Nanobody swaps against a helicase loader/inhibitor from Priestia

The most distinctive feature of this site was a lysine near the start of the target, a replicative helicase loader/inhibitor from Priestia, because several side chains of one binder loop gathered around it. Proteins of this family help to load the replicative helicase onto DNA. The binder was a nanobody, numbered sequentially along the chain shown. The structures and the binding effects described here were all computed, and none was measured.

Target sequence: MKKIEVIDLLDHLSRIYLGRFKPDERTLDAWYFHLASEKKDEIFNNLKAYVAINKFPPVVSDLLSNQSNLRYFDFDKNFSSGGLDNESKD

Starting nanobody: EVQLVESGGGLVQPGGSLRLSCTTSTSLFSYISVGWYRQAPGKQRELVASITRGGSTDYADSMKGRFTISRDNARNTVFLEMNNLTTEDTAVYYCNAGSEEDDDSSPLYWGQGTQVTVSS

Modelled complex:
């Protein structure tokens, strides 16, 4: 994901969970760290599903795909620009 | 969501001045870079000026000395001051939200545009 897309994601959450989710620069940097290798459309679809049924704000792992456990295991590879091919088509 | 609204366009005589505003509704505005673009009928959209979140500015060569970009983080607003306008400045002006760490503009974070018409 581009950093501007993570900013948009965090802004969505702050509007949905008024007073319960207050992102700052440290929030942005932490979430971008985990989401930079992800597909925007995939994360925003997971957001829609999550907020439809959850009263409380997500942690970043709630928005990751089922492949997220493998990405935590391969942490350095998830930061490699070539490792995920995030531009691959969903 | 990051939404942008342009304002301040209108009809102005050659040699005149206008100030455009780009306002966002996000509390994360201080982390956003903003670019002003314009598109004349039948032409490609072109960069006019950009400003980073830290306040560093960049201008297209044809705009230098006439246009000034600035930001007010307290008002979530980026301004474009346009001076000494000519008929060649007639276009729809758009703002675009980005991040300086991203390589290109996002296709999703554009305003609806504001018309600037320079005519005698």
């Amino acid at each position: 994901m581009k950093k501007i897309e993570v900013i948009d994601l965090l802004d969505h959450l702050s509007r949905i969970y008024l007073g319960r989710f207050k992102p700052d620069e440290r929030t942005l940097d932490a979430w971008y760290f985990h989401l930079a290798s992800e597909k925007k459309d995939e994360i925003f679809n997971n957001l829609k599903a999550y907020v439809a049924i959850n009263k409380f704000p997500p942690v970043v792992s709630d928005l990751l795909s089922n492949q997220s456990n493998l990405r935590y295991f391969d942490f350095d590879k998830n930061f490699s620009s070539g490792g995920l091919d995030n531009e691959s088509k969903d | 969501e990051v939404q942008l609204v342009e304002s301040g366009g209108g009809l102005v005589q050659p040699g005149g001045s206008l100030r455009l505003s780009c306002t966002t509704s996000t509390s994360l505005f201080s982390y956003i870079s903003v670019g002003w673009y314009r598109q004349a009928p039948g032409k490609q959209r072109e960069l006019v000026a950009s400003i980073t979140r830290g306040g560093s500015t960049d201008y297209a060569d044809s705009m230098k000395g006439r246009f000034t970009i600035s930001r007010d983080n307290a008002r979530n607003t980026v301004f474009l001051e346009m001076n000494n306008l000519t008929t060649e400045d007639t276009a729809v002006y758009y703002c675009n939200a980005g991040s300086e760490e991203d390589d290109d503009s996002s296709p999703l974070y554009w305003g609806q545009g504001t018309q600037v018409t320079v005519s005698s």

The lysine was target K3. In the starting complex, binder E101 formed a salt bridge with it, and binder D102 packed against K2 and K3 while hydrogen-bonding to the backbone of K3 and I4. Binder Y109 lay across target I4, E5 and D8. From CDR1, binder L28 packed on target I7, L10 and P23, binder I32 on I4 and I7, and binder Y31 on D24, E25 and L28. Binder R53 paired with target E25. Each candidate below was compared with the reference, the best design up to that point.

1. The first candidate carried Y31F/D102S. Binder Y31, in CDR1, packed on target D24, E25 and L28 and hydrogen-bonded to the backbone of E25; binder D102, in CDR3, touched K2 and K3 and bonded to the backbone of K3 and I4. The pair of swaps is expected to reduce affinity strongly, and the reference was kept. The model did not settle on a reliable placement, so no new contacts could be read. Both swaps removed polar groups that had been in use, which may have contributed, but their shares could not be separated.

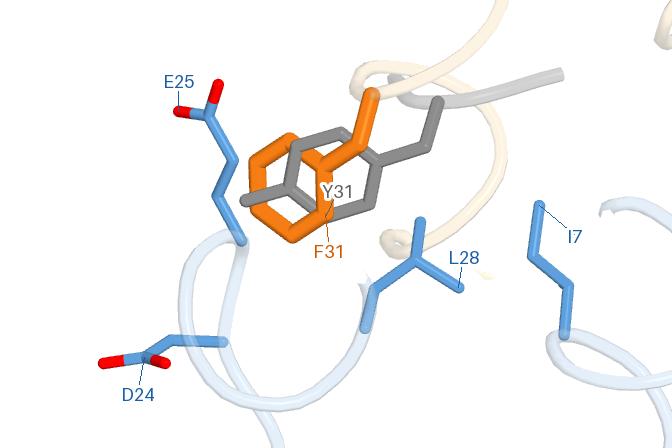
Close-up of Y31F, with the old side chain in gray, the new one in orange and target residues I7, D24, E25 and L28 in blue. Here and below, any dashes link polar atoms that lie close in one sampled model; a bond that most other predictions lack is treated as absent in the text.

2. Y31W/S105V came next. The contacts of binder Y31 were those just described, while binder S105, in CDR3, had no steady contact with the target. Predicted affinity was higher, and both swaps were carried forward. Binder W31 still packed on target D24, E25 and L28 and now also reached I7 and P23; V105 made only a marginal contact with K2. The larger aromatic surface of tryptophan probably suited this partly greasy pocket, although the two swaps were not tested apart.

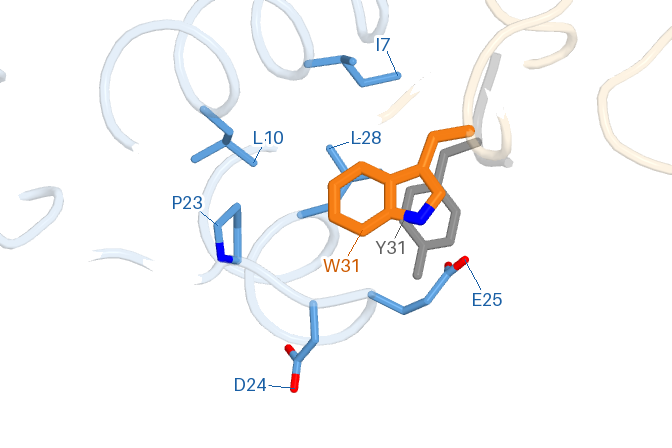
Close-up of Y31W, with target residues I7, L10, P23, D24, E25 and L28.

3. T26I/G98S altered CDR1 and CDR3. Binder T26 hydrogen-bonded to target D11, and binder G98 sat at the edge of I4. Predicted affinity was lower, so the reference stood. Binder I26 packed on D11 without the hydrogen bond, and S98 remained at the edge of I4. Neighboring binder S27 gained hydrogen bonds to D11, whereas the backbone bond from binder E1 to D11 was lost. A likely factor is that isoleucine cannot hydrogen-bond through its side chain to an acid.

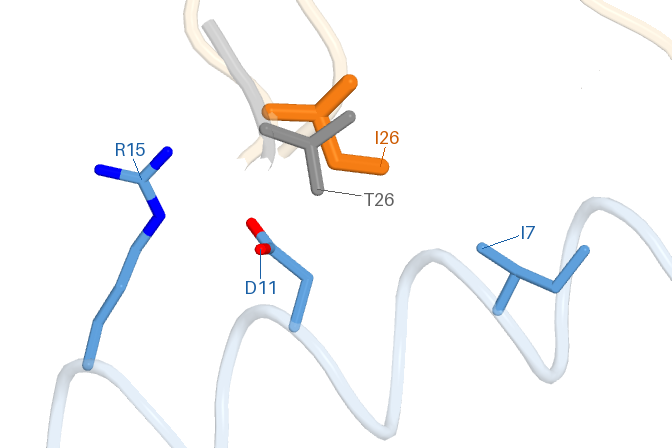
Close-up of T26I, with target residues I7, D11 and R15.

4. D102S was then tried alone. In the reference, binder D102 still packed on target K2 and K3 and hydrogen-bonded to the backbone of K3 and I4. The swap is expected to reduce affinity by a large margin, and it was not kept. Binder S102 held no steady contact with the target. Serine is polar but uncharged, and the loss of a negative charge beside two lysines is a plausible cause.

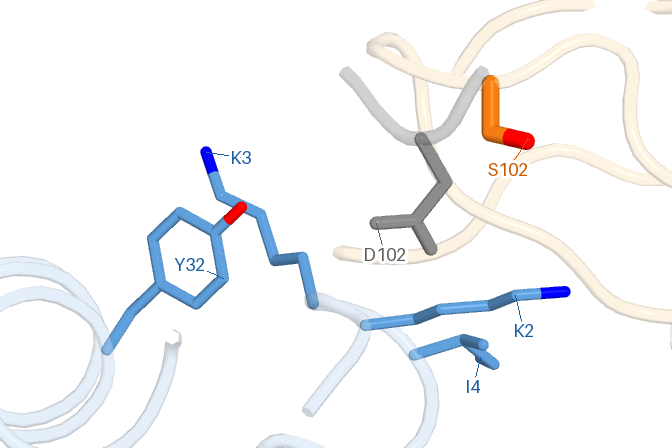
Close-up of D102S, with target residues K2, K3, I4 and Y32.

5. A97S/Y109A changed two CDR3 positions. Binder A97 lay at the margin of target I4, while binder Y109 packed on I4, E5 and D8 and hydrogen-bonded to D8. Far lower affinity was predicted, and the reference was retained. No dependable pose emerged, so the new contacts are unknown. Alanine offers neither the aromatic ring nor the hydroxyl of tyrosine, which may account for much of the loss, though A97S was not examined separately.

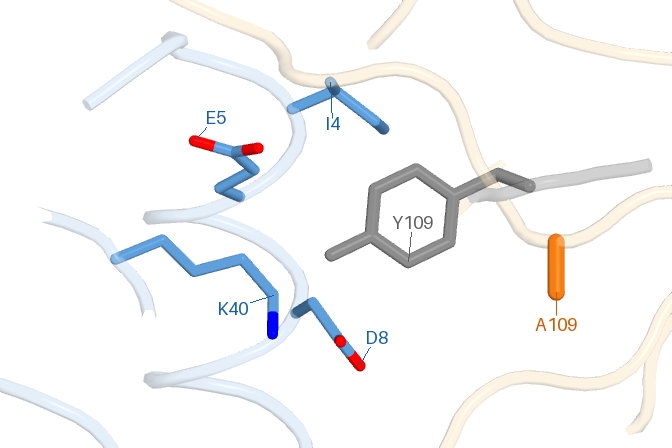
Close-up of Y109A, laid onto the earlier design's pose, with target residues I4, E5, D8 and K40.

6. T26G/L28N returned to CDR1. Binder T26 hydrogen-bonded to target D11, and binder L28 packed on I7, L10 and D11. Together the swaps are expected to reduce affinity severely, and neither was adopted. Again the model gave no trustworthy placement. Asparagine is a poor match for greasy I7 and L10, and glycine has no side chain with which to bond to D11; either could have contributed.

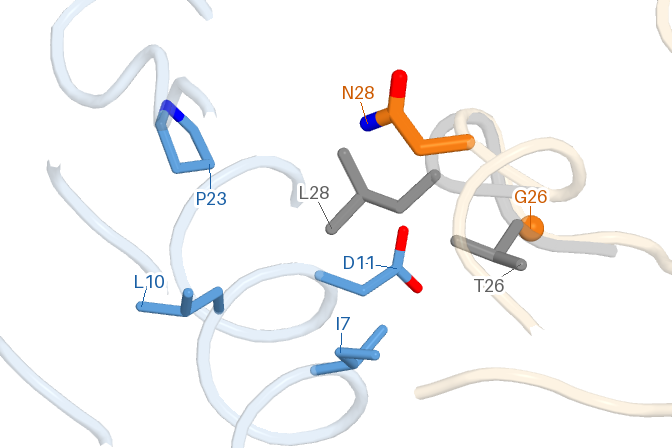
Close-up of L28N and T26G, laid onto the earlier design's pose, with target residues I7, L10, D11 and P23.

7. L108D was a single swap late in CDR3, where binder L108 packed on target K40. It is expected to enhance affinity, and D108 entered the reference. The new aspartate formed a salt bridge with K40, although it also lay close to the like-charged E5. Elsewhere, binder E1 came to pack on target H12, and binder Y109 gained a hydrogen bond to K40. The opposite charge facing the lysine is the simplest explanation.

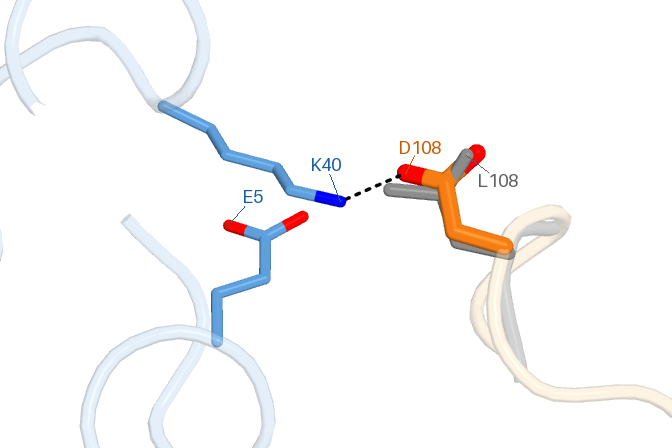
Close-up of L108D, with target residues E5 and K40.

8. D102A replaced the same CDR3 aspartate with alanine. Binder D102 had kept its packing on target K2 and K3 and its hydrogen bonds to the backbone of K3 and I4. Predicted affinity was lower, and the reference did not change. Binder A102 had no steady contact; the backbone of binder V105 gained a hydrogen bond to K2, while binder S106 lost its packing there. As with serine, the missing negative charge near the lysines probably mattered.

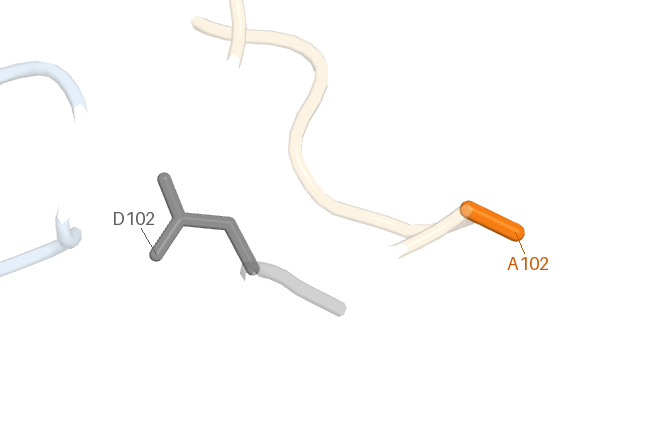
Close-up of D102A, with the old binder laid onto the new pose and no target residue close enough to be drawn.

9. W31L/S99Y paired a CDR1 swap with one in CDR3. Binder W31 packed on target I7, P23, D24, E25 and L28 and hydrogen-bonded to E25; binder S99 packed on K3. The candidate is expected to reduce affinity, and both swaps were dropped. Binder L31 kept only its packing on E25, whereas Y99 touched K3 and I7. Binder E101 no longer packed on K3. Leucine's smaller, non-aromatic side chain may have left much of the pocket uncovered.

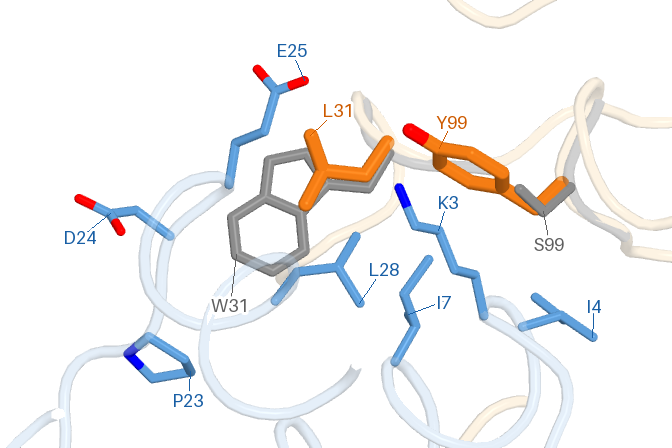
Close-up of W31L and S99Y, with target residues K3, I4, I7, P23, D24, E25 and L28.

10. W31I/G98I tested another aliphatic residue at position 31. The tryptophan's contacts were as in the previous paragraph, and binder G98 again skirted target I4. Much lower affinity was predicted, leaving the reference in place. The interface was not modelled reliably, so its new contacts cannot be described. Isoleucine, like leucine, lacks the broad aromatic surface of tryptophan, but the contribution of G98I remained unresolved.

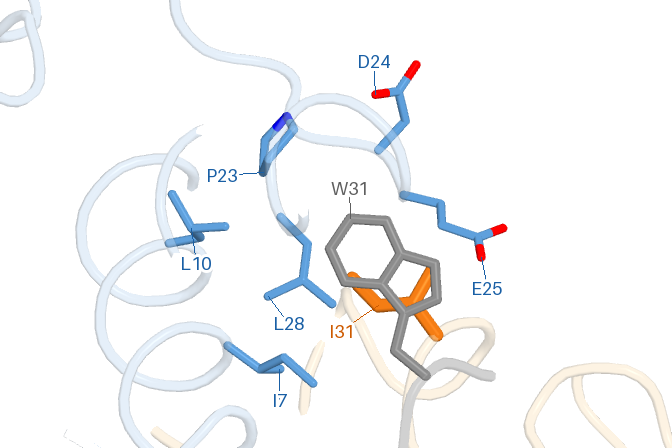
Close-up of W31I, with target residues I7, L10, P23, D24, E25 and L28.

11. L28F/S99A combined a larger CDR1 side chain with a smaller CDR3 one. Binder L28 packed on target I7, L10 and D11, and binder S99 on K3. Predicted affinity was higher, and both swaps joined the reference. Binder F28 packed on D11, S14 and P23, while A99 stayed against K3 and neighboring binder A97 now packed on I4. Phenylalanine's aromatic bulk may have suited the surface around P23, but the gain belongs to the pair.

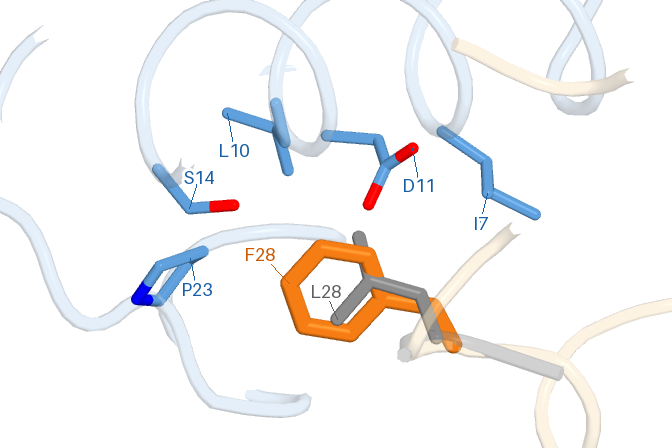
Close-up of L28F, with target residues I7, L10, D11, S14 and P23.

12. T52S/G98F altered a CDR2 residue without steady target contact and the CDR3 glycine at the edge of target I4. Predicted affinity was essentially unchanged, and the reference was kept. Binder S52 also lacked steady contact, and F98 remained marginal to I4. Packing on I4 passed from binder A97 to A99. The added ring at position 98 seems to have found little target surface to cover.

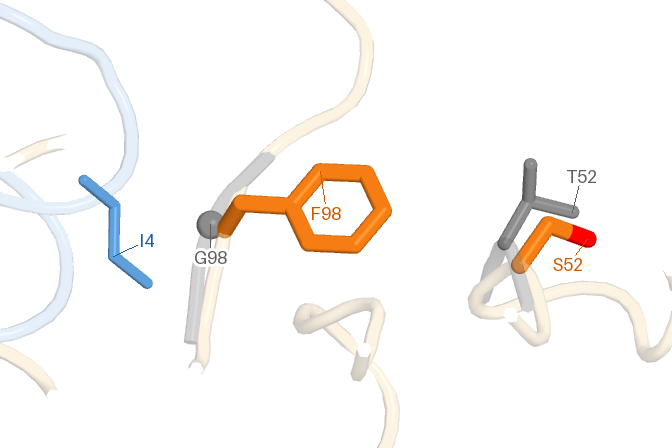
Close-up of G98F and T52S, with target residue I4.

13. F28L/W31Y restored the starting residues at two CDR1 positions. Binder F28 packed on target D11, S14 and P23; binder W31 packed on I7, P23, D24, E25 and L28. The double swap is expected to reduce affinity, so phenylalanine and tryptophan stayed. Binder L28 touched I7, L10, D11 and P23, while Y31 packed on E25 and L28 and hydrogen-bonded to the backbone of E25. Less aromatic surface is a plausible reason, with the two positions inseparable here.

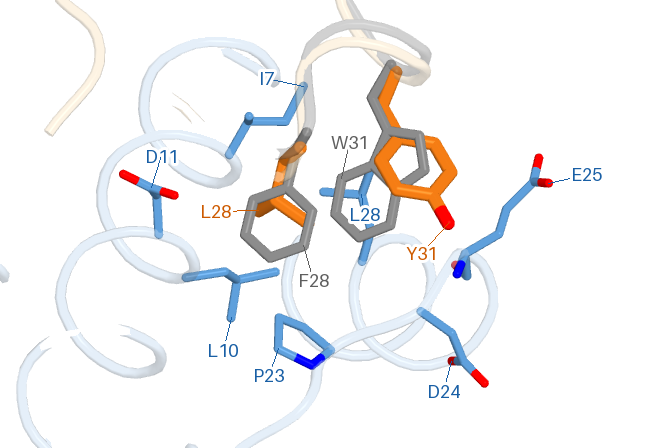
Close-up of W31Y and F28L, with target residues I7, L10, D11, P23, D24, E25 and L28.

14. G98F/E101G brought back F98 beside a second CDR3 swap. Binder G98 was marginal to target I4, whereas binder E101 packed on K3 and formed a salt bridge with it. No clear change in affinity was predicted, and the reference stood. Binder G101 made no steady contact, F98 stayed at the edge of I4, and packing on I4 again moved from binder A97 to A99. The contacts alone do not explain why losing the salt bridge cost so little.

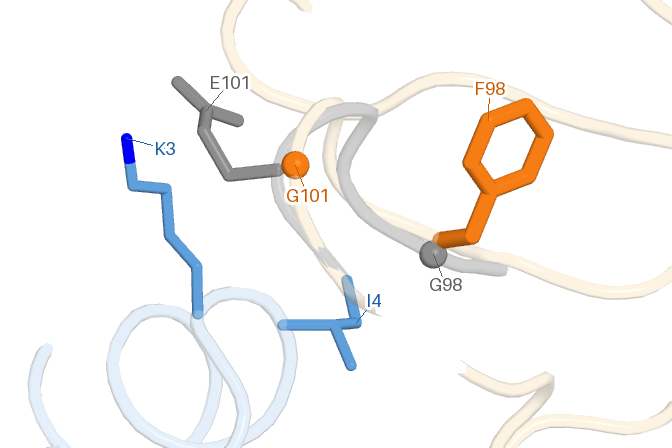
Close-up of E101G and G98F, with target residues K3 and I4.

15. G98F/P107V joined the same phenylalanine to a swap at binder P107, which had no steady target contact; binder G98 lay at the fringe of target I4. The predicted affinity was about level with that of the reference, which was not replaced. Binder V107 also lacked steady contact, F98 remained peripheral, and A99 took over from A97 against I4. Neither position appeared to offer the target much.

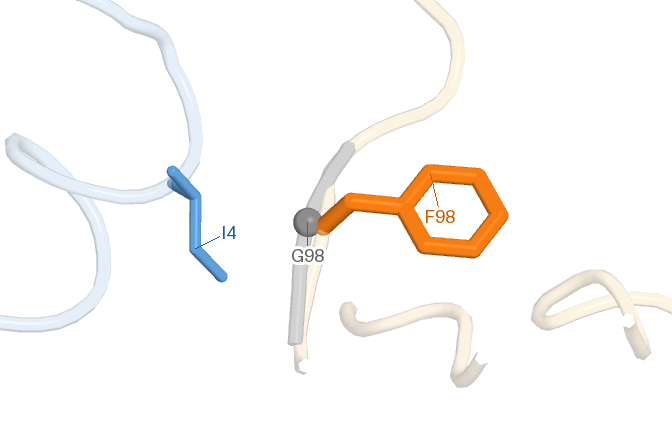
Close-up of G98F, with target residue I4.

16. D102Q/Y109K changed two central CDR3 residues. Binder D102 packed on target K2 and K3 and bonded to the backbone of K3 and I4; binder Y109 packed on I4, E5 and D8 and hydrogen-bonded to D8 and K40. The pair is expected to reduce affinity drastically, and it was rejected. Binder Q102 lost steady contact, while K109 formed a salt bridge with D8 and packed on I4. Contacts from the binder's E1, V2 and S25 were also lost. The new salt bridge evidently did not compensate, perhaps because the aspartate's charge and the tyrosine's ring were both gone.

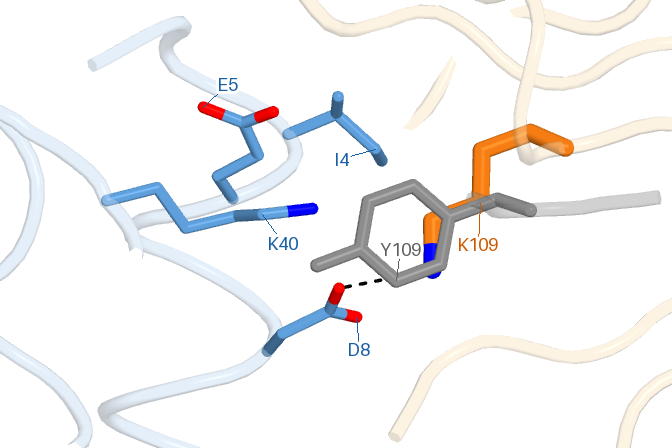
Close-up of Y109K, with target residues I4, E5, D8 and K40.

17. F28D was tried by itself. Binder F28, in CDR1, packed on target D11, S14 and P23. A large drop in affinity was predicted, and F28 was retained. Binder D28 had no steady contact; binder S27 gained a hydrogen bond to D11, but binder A97 lost its packing on I4 and S106 its packing on K2. A negative charge introduced near target D11, in place of a greasy ring, is a likely cause.

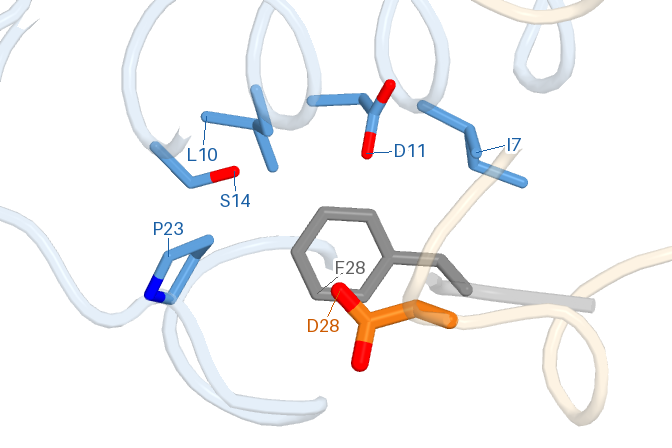
Close-up of F28D, with target residues I7, L10, D11, S14 and P23.

18. S27F/F28D repeated that aspartate with a new neighbor. Binder S27 only grazed target D11 and R15, and binder F28 packed on D11, S14 and P23. The combination is expected to reduce affinity greatly, and the reference survived intact. No reliable pose was obtained. Since F28D alone had been predicted to be very costly, it could account for the result; the effect of F27 could not be judged.

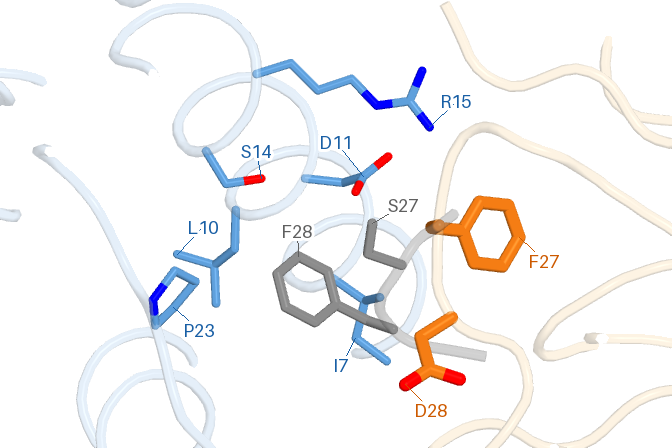
Close-up of F28D and S27F, laid onto the earlier design's pose, with target residues I7, L10, D11, S14, R15 and P23.

19. Y109N examined the CDR3 tyrosine in isolation. Binder Y109 packed on target I4, E5 and D8 and hydrogen-bonded to D8 and K40. Predicted affinity was far lower, and the swap was discarded. Binder N109 held no steady contact. Binder E1 shifted its backbone hydrogen bond from D11 to D8 and no longer packed on H12, and binder S106 left K2. Asparagine is polar but has no aromatic ring, which probably explains part of the loss.

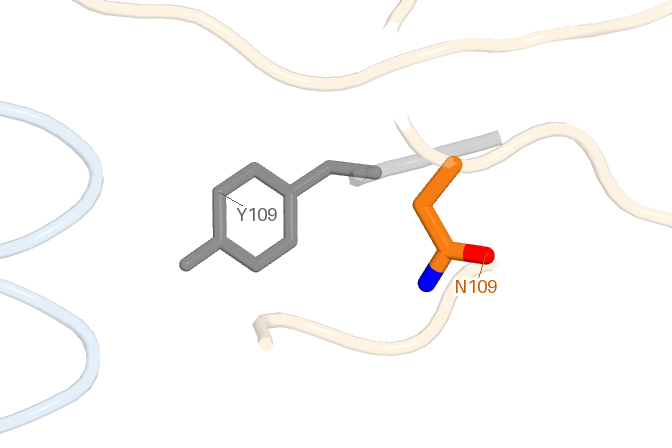
Close-up of Y109N, with the old binder laid onto the new pose and no target residue close enough to be drawn.

The best design was therefore the reference set by L28F/S99A. Relative to the starting nanobody it carried L28F, Y31W, S99A, S105V and L108D, and its predicted affinity was far higher.

Final nanobody: EVQLVESGGGLVQPGGSLRLSCTTSTSFFSWISVGWYRQAPGKQRELVASITRGGSTDYADSMKGRFTISRDNARNTVFLEMNNLTTEDTAVYYCNAGAEEDDDVSPDYWGQGTQVTVSS

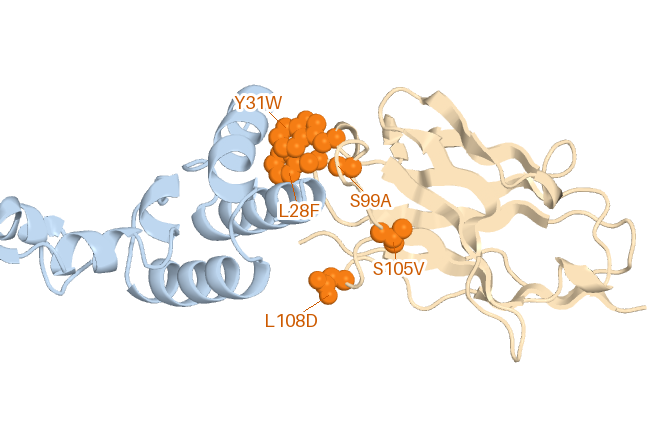
The whole final complex, with the target in pale blue, the binder in pale orange and the side chains that differ from the start as orange spheres.

What this target wants from a binder, as far as the predictions go, is acidic side chains facing its lysines and broad aromatic ones over its greasier surface. The clearest case was binder position 102, beside target K2 and K3. The predictions favored aspartate there: serine and alanine each lowered predicted affinity when tried alone, and glutamine did no better in a pair. At position 108, aspartate facing K40 was favored over leucine. A negative charge was not equally valuable everywhere, since E101 could be lost alongside G98F at little predicted cost.

Position 109 favored tyrosine, which combined packing on target I4, E5 and D8 with hydrogen bonds to D8 and K40. Asparagine alone was very costly, and alanine and lysine also fared badly, though in company. In CDR1, the predictions favored tryptophan at position 31, over target I7, P23, D24, E25 and L28, and phenylalanine at 28, against D11, S14 and P23. Support for these two is less direct, because both arrived with partners. The warning against aspartate at 28 is firmer, as it was tested alone near D11. Threonine at 26, bonded to D11, also appears worth keeping, although its replacements were never isolated.

Position 98 tolerated phenylalanine without evident benefit, so enlarging a side chain at the fringe of I4 was not favored as a route to improvement. Overall, the predictions advise against removing the acid at 102, placing small or aliphatic residues at 31, or putting a negative charge at 28.